Researcher: The site on bacterial ribonuclease H mixes a strand's polar backbone with charged and greasy side chains. A binder has to replace the water around the polar groups while fitting the nonpolar ones. I have a 65-residue minibinder to start from.

Target: MNTNQNTNLKEITMYTDGACSGNPGPGGYGVVMLYKGHRKELSAGFRDTTNNRMELLATIVGLETLKEKCNVNLYTDSQYVVNAIEKGWAKKWRANGWMRNKKEPALNPDLWERLLKLCEFHNVKFNWVKGHAGHPENERCDQLAVAAAKQPNLPLDVR

Starting binder: MEEALRRFERLYRRAAERAKARSPDGRDYSFTVELGPLRLNVTVVGADDADLFADPLAHARYYLR

Predicted structure:
């Protein structure tokens, strides 16, 4: 346990998940946030999105609801999100004008820009969990995302 | 833009208050807020979440442009 700066920041546990039926297609996100016995769940759906966009958006929405700088332990089953953060790919894409290499652009630069700024403000640790492996809060986020994606008259994903 | 955000915040607070009032113990409740392209589902569990989870408008600002 760190005793200096981290003892002054609130400790948040956050679970996020995205779902999409088709790629592209209808999808949604679910978020579960926990703090000292308090719990908040958020979800929303979109009629024309992708799985990776919903995975990213879930993390963004969760972090954006925080009123102040926090220590955040964030759990997701998205290898796309975790790998891009842990291996520094997202920062490299931003530094390189949102290009993966000389020929191919990085996908979802709009959402990556938002997430990277939130990670610069909060102390966020991304933790990968295996999806559908009995992690209750990850399973709840999946349920929220799937339910949101099944709602009628869903809005478009703003790009 | 500013007007739409104020309207969303008012709708959110009213929906939250109504859902809390219908809740048997006022601790666990759910509601949905809709404005234009935005539809947000919210569930609250526990007594006090106001100070930490304060800005649902961040999501709305992105989608109500």
């Amino acid at each position: 346990m760190n005793t200096n700066q981290n003892t002054n920041l609130k400790e948040i546990t956050m679970y996020t998940d995205g779902a999409c039926s088709g790629n592209p297609g209808p999808g949604g996100y679910g978020v579960v946030m926990l703090y000292k016995g308090h719990r908040k769940e958020l979800s929303a759906g979109f009629r024309d999105t992708t799985n990776n966009r919903m995975e990213l958006l879930a993390t963004i929405v969760g972090l954006e609801t925080l009123k102040e700088k926090c220590n955040v332990n964030l759990y997701t089953d998205s290898q796309y999100v975790v790998n891009a953060i842990e291996k520094g790919w997202a920062k490299k894409w931003r530094a390189n004008g949102w290009m993966r290499n000389k020929k191919e652009p990085a996908l979802n630069p709009d959402l990556w820009e938002r997430l990277l700024k939130l990670c610069e403000f909060h102390n966020v640790k991304f933790n990968w969990v295996k999806g559908h492996a009995g992690h209750p809060e990850n399973e709840r986020c999946d349920q929220l995302a799937v339910a949101a994606a099944k709602q009628p008259n869903l809005p478009l994903d703003v790009r | 833009m500013e007007e739409a955000l104020r309207r969303f915040e008012r709708l959110y607070r009213r929906a939250a208050e109504r859902a809390k009032a219908r809740s048997p113990d006022g601790r666990d409740y759910s509601f949905t807020v809709e404005l234009g392209p935005l539809r947000l589902n919210v569930t609250v569990v526990g007594a006090d979440d106001a100070d930490l989870f304060a800005d649902p408008l961040a999501h709305a600002r992105y989608y109500l442009r």

Modeller: All the structures and outcomes here are computed, so experiments could disagree. The binder's second strand pairs with target R39 to S43, the following loop lies near target M33, Y35 and K67, and its second helix sits by target Y29 and E64.

Researcher: The first round is R39V/T43W/A47L. Binder R39 touches target Q151 and hydrogen-bonds to the P152 backbone, binder T43 pairs with target E41, and binder A47 grazes target H38. Say whether this raises binding.

Modeller: It doesn't; predicted binding falls, and the variant has no reliable placement. Lost hydrogen bonding or added bulk could be responsible, but the swaps can't be separated.

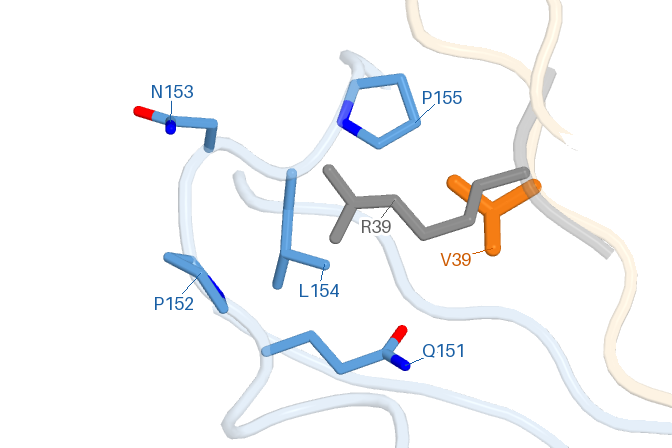
R39V near target Q151 and P152, laid onto the earlier pose, with the old side chain gray, the new one orange and target residues blue. The close-ups each come from a single predicted structure, whose polar contacts are dashed; the text counts only contacts that most of the models share.

Researcher: Predict the consequence of A47G, at that same light contact with target H38.

Modeller: Probably much stronger engagement, so this becomes the working design. Glycine also only grazes H38, so contacts don't explain the gain. It may let the loop adopt backbone angles that alanine resists.

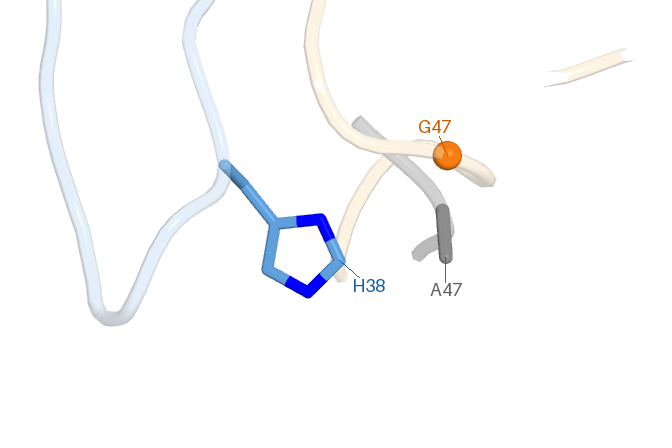
A47G beside target H38.

Researcher: Binder L52 rests on target K10, I12, Y35 and L66 and pairs with the K67 backbone. Binder F53 covers target M33, Y35, K40 and L66, and binder H59 hydrogen-bonds to target Y29. Would L52F/F53L/H59Q bind better or worse than the working design?

Modeller: Far worse, by prediction. F52 moves toward target M33, Y35 and K40, L53 hardly engages, and Q59 turns to target V61 and E64. The leucine's former site seems underfilled, though no single swap can be blamed.

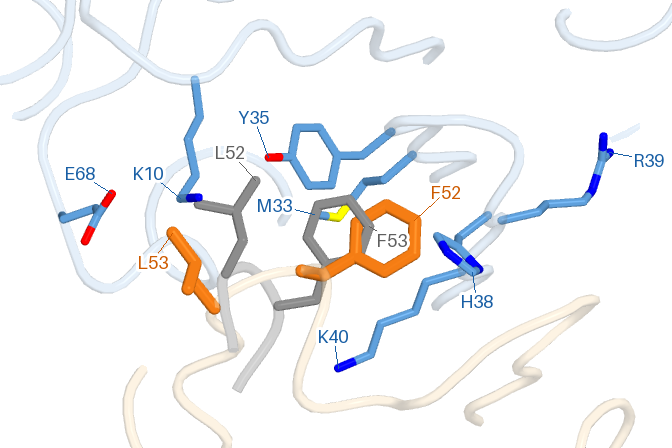
L52F/F53L with target K10, M33, Y35 and K40.

Researcher: Does F53P, removing the ring from target M33 and K40, do anything to binding?

Modeller: Yes, it weakens predicted binding. Proline settles on target K10, I12, K67 and E68, while binder L52 loses target I12 and L66. It appears to displace its neighbor without anything replacing the ring.

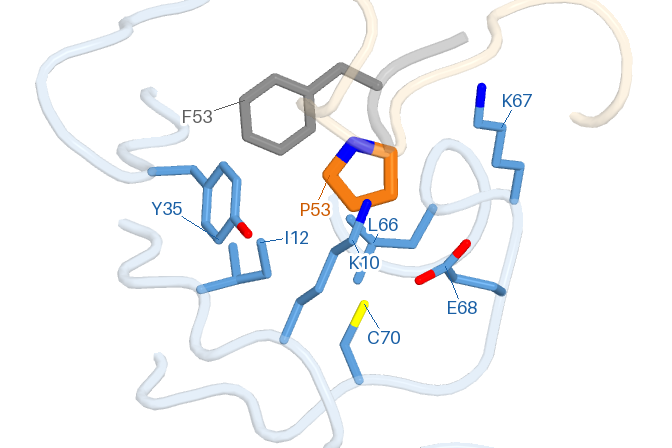
F53P with target K10, I12, K67 and E68.

Researcher: Would L52F alone, where leucine meets target I12, Y35 and L66, make a stronger or weaker candidate?

Modeller: Weaker, the model suggests. The new ring only brushes target K67. With binder F53 still next door, there may be no good place for another phenylalanine.

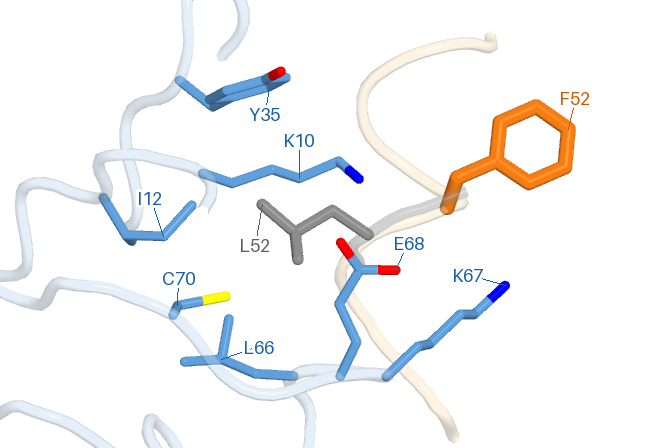
L52F with target I12, Y35, L66 and K67.

Researcher: Binder Y12 hydrogen-bonds to target K40, binder R39 touches target Q151, and binder Y63 lies on target P155. Does Y12R/R39Q/Y63R improve recognition?

Modeller: No, predicted recognition worsens sharply, and no convincing complex emerges. Arginine near target K40 might be repelled, but any of the swaps could contribute.

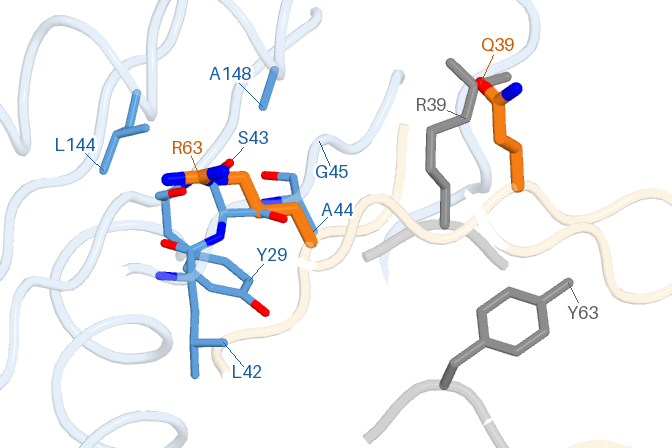
Y63R and R39Q laid onto the earlier pose, with target Y29, L42, S43 and A148.

Researcher: Y12S/L52M/F53Y changes the binder's hydrogen bond to target K40 and both loop residues lying against target Y35 and L66. Say whether it raises binding.

Modeller: It doesn't; computed binding drops a long way. S12 makes no lasting contact, M52 loses target L66, and Y53 loses target Y35 and its backbone bond to K40. These losses may add up, even though the loop swaps look conservative.

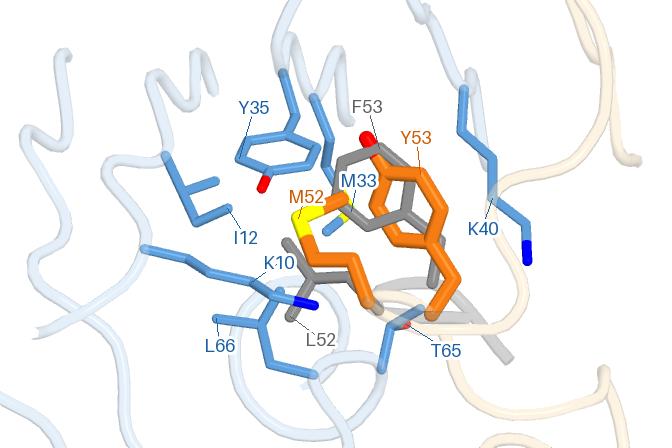
L52M/F53Y with target I12, M33, Y35, K40 and L66.

Researcher: In the working design, binder Y62 contacts target F46, L57, L111 and R114 and hydrogen-bonds to R53, D157 and the V158 backbone. Predict the consequence of Y62H.

Modeller: Probably no change in engagement, so tyrosine stays. Histidine keeps target F46, L57 and D157. A smaller polar ring apparently suffices.

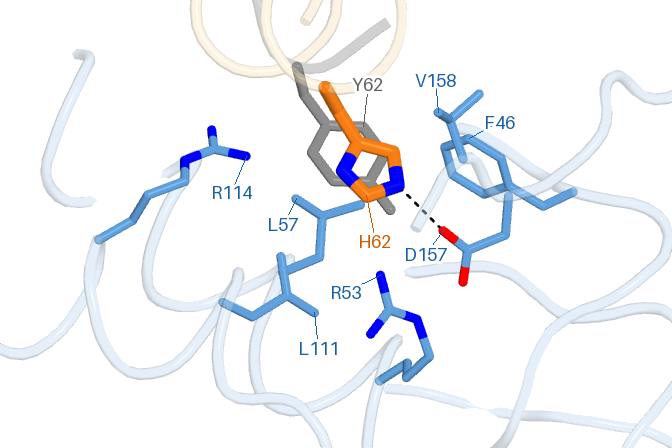
Y62H with target F46, R53, L57 and D157.

Researcher: I'm deciding whether to order T43E/G46Y/D55R. Binder T43 pairs with target E41, binder G46 skims target G37 and H38, and binder D55 rests on target T65. Better or worse?

Modeller: The prediction is much worse, with no trustworthy pose. Glutamate facing target E41, a ring replacing glycine and a reversed charge are all plausible liabilities.

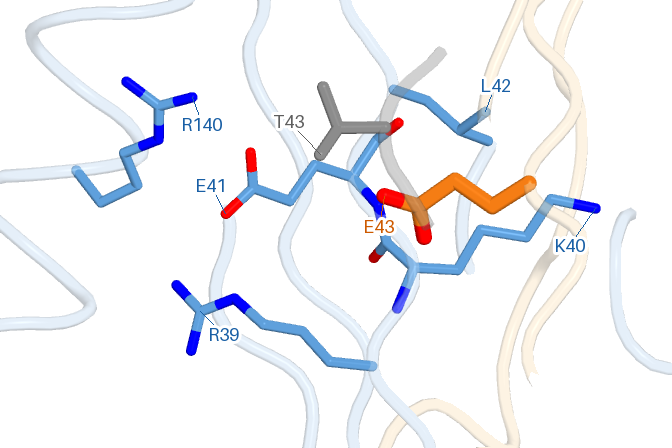
T43E laid onto the earlier pose, with target R39, E41 and R140.

Researcher: Binder V42 sits against target L42. Does V42K do anything to binding?

Modeller: Yes, it is expected to weaken it greatly. Lysine still reaches target L42 but also meets target K40, which loses its bond to binder Y12. Putting like charges together at a nonpolar contact is the likely cost.

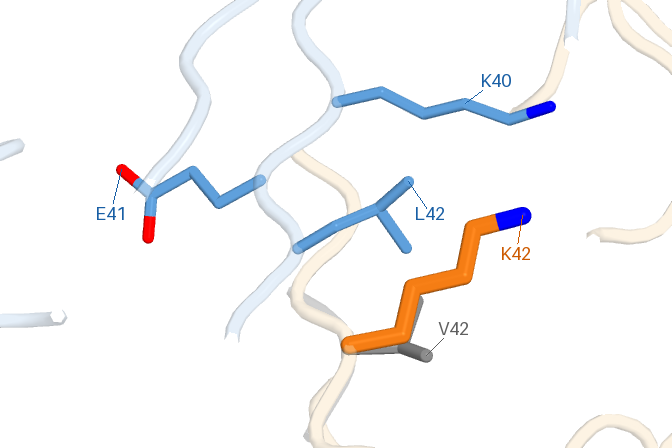
V42K with target K40, E41 and L42.

Researcher: Binder A54 touches target K67. Would A54S be a stronger or weaker candidate?

Modeller: Neither; it looks equivalent in the model, and alanine stays. Serine keeps that contact and hydrogen-bonds to the target T65 backbone, perhaps only repaying the cost of shedding water.

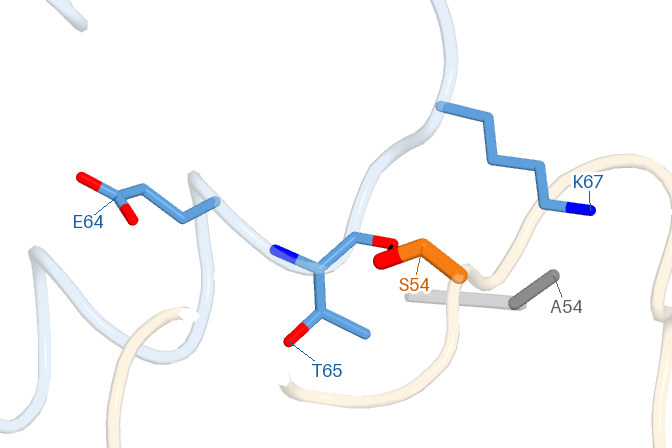
A54S with target E64, T65 and K67.

Researcher: Does G46W, where glycine skims target G37 and H38, improve recognition?

Modeller: No, modelled recognition is far poorer. W46 makes a backbone hydrogen bond to target H38, but binder L52 loses target L66. A bulky residue may distort the loop, which would also fit the variant containing G46Y.

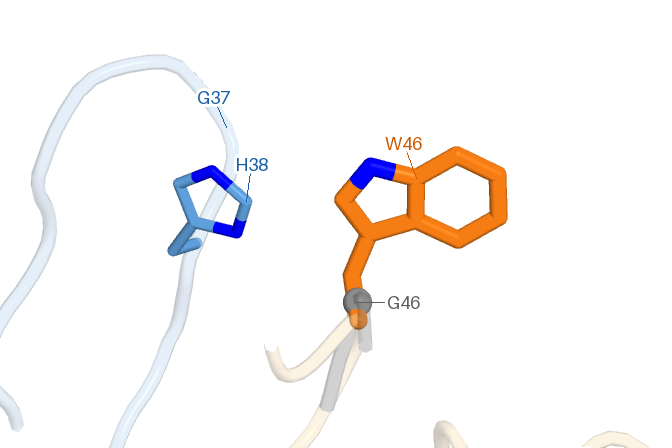
G46W beside target G37 and H38.

Researcher: Say whether F53L alone raises binding, replacing the ring on target M33, Y35, K40 and L66.

Modeller: It doesn't; it lowers predicted binding. Leucine makes only glancing contact with target K40, T65 and K67. Being greasy seems insufficient here without the ring's broad face.

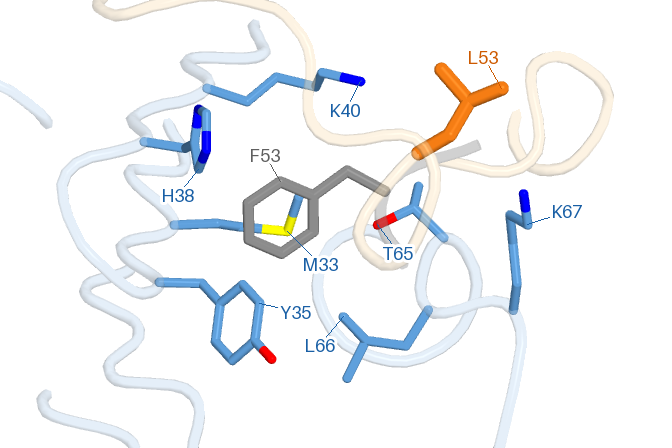
F53L with target M33, Y35, K40 and K67.

Researcher: Binder D55 leans on target T65. Predict the consequence of D55K.

Modeller: Probably much weaker engagement. Lysine pairs with the target T65 backbone, yet lies against target K67. Charge repulsion is a reasonable inference, consistent with the variant containing D55R.

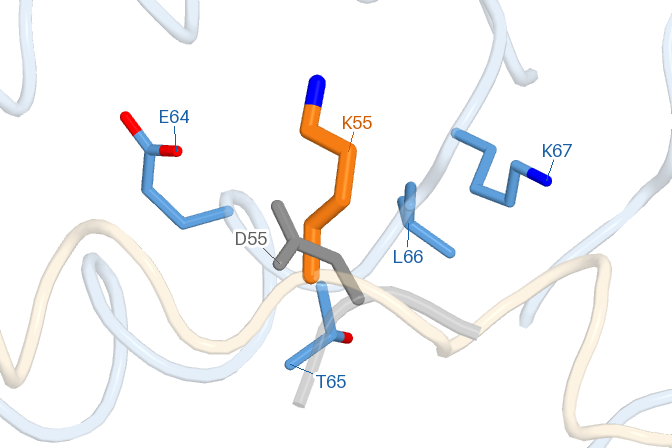
D55K with target E64, T65 and K67.

Researcher: Binder N41 pairs backbones with target S43, and its side chain hydrogen-bonds to S43 and Q151. Would N41L bind better or worse?

Modeller: Worse; predicted binding drops. The backbone pairing survives, but the side-chain bonds go. Leucine is similar in size, so the amide's polarity probably matters.

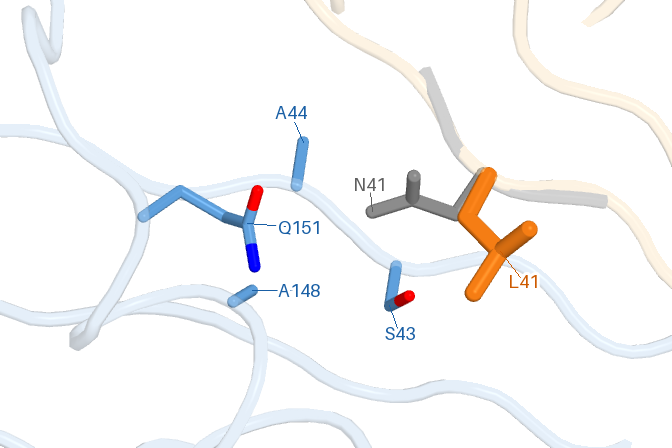
N41L with target S43, A44, A148 and Q151.

Researcher: Binder P37 grazes target N153 and P155. Binder L52 still occupies the patch by target K10 and I12, and binder F53 the one by target M33 and K40. Does P37D/L52F/F53P do anything to binding?

Modeller: Yes, it strengthens predicted binding and becomes the working design. The pose shifts. F52 now covers target I12, M33, Y35, H38, R39 and K40, while P53 rests on target K10, I12, Y35 and C70 and pairs with the K67 backbone. D37 contacts target P155.

Each loop swap was unfavorable alone. Together they seem to trade places, with the ring taking much of the old ring's patch and proline filling in for leucine. P37D is never tested separately, though, so its share is unknown.

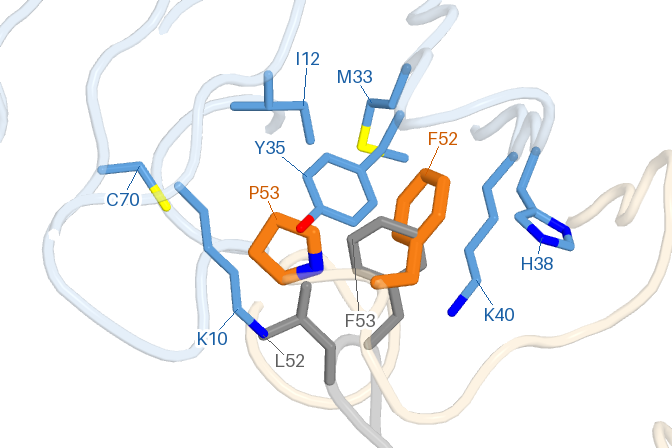
L52F/F53P with target K10, I12, M33, Y35 and K40, the old binder laid onto the new pose.

Researcher: Binder E2 has no stable target contact, binder V44 brushes target R39, and binder V45 pairs with that arginine's backbone. Would E2S/V44T/V45I be stronger or weaker?

Modeller: Neither; it is predicted to be equivalent and isn't kept. S2 stays off the target and I45 preserves the pairing. T44 hydrogen-bonds to target K40, but binder D48 loses its salt bridge to that lysine, so the changes may cancel.

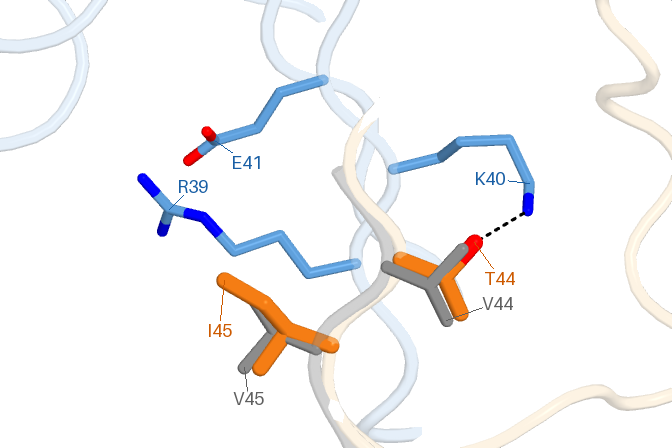
V45I/V44T with target R39, K40 and E41.

Researcher: Which design comes out best overall?

Modeller: The one carrying P37D/A47G/L52F/F53P. It is predicted to bind far better than the start, with a confidently modelled interface.

Final binder: MEEALRRFERLYRRAAERAKARSPDGRDYSFTVELGDLRLNVTVVGGDDADFPADPLAHARYYLR

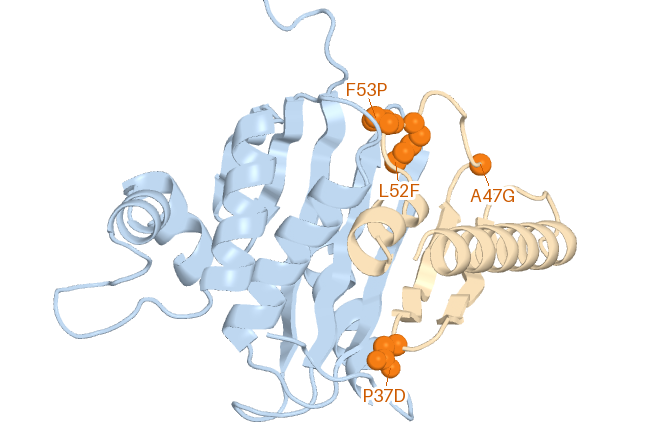
The final complex, with the target pale blue, the binder pale orange and side chains that differ from the start as orange spheres.

Researcher: So what does this target want from a binder?

Modeller: The predictions favor a strand paired through binder positions 41, 43 and 45 with target S43, E41 and R39, with asparagine at 41 bonding to target S43 and Q151. They favor glycines at binder 46 and 47, whose backbones meet target H38. In the best design, binder D48 and D51 also form salt bridges with target K40 and K10, though neither is tested by a swap.

Binder positions 52 and 53 are best chosen together: a phenylalanine over target M33, Y35 and K40, and a compact nonpolar partner by target K10 and I12. Binder 54 and 62 tolerate the modest polar swaps tried, at least in the earlier pose. The predictions argue against lysine at binder 42 or 55, close to the target's own lysines, against bulk at 46, against leucine at 41, and against removing the loop's ring without another to take its place.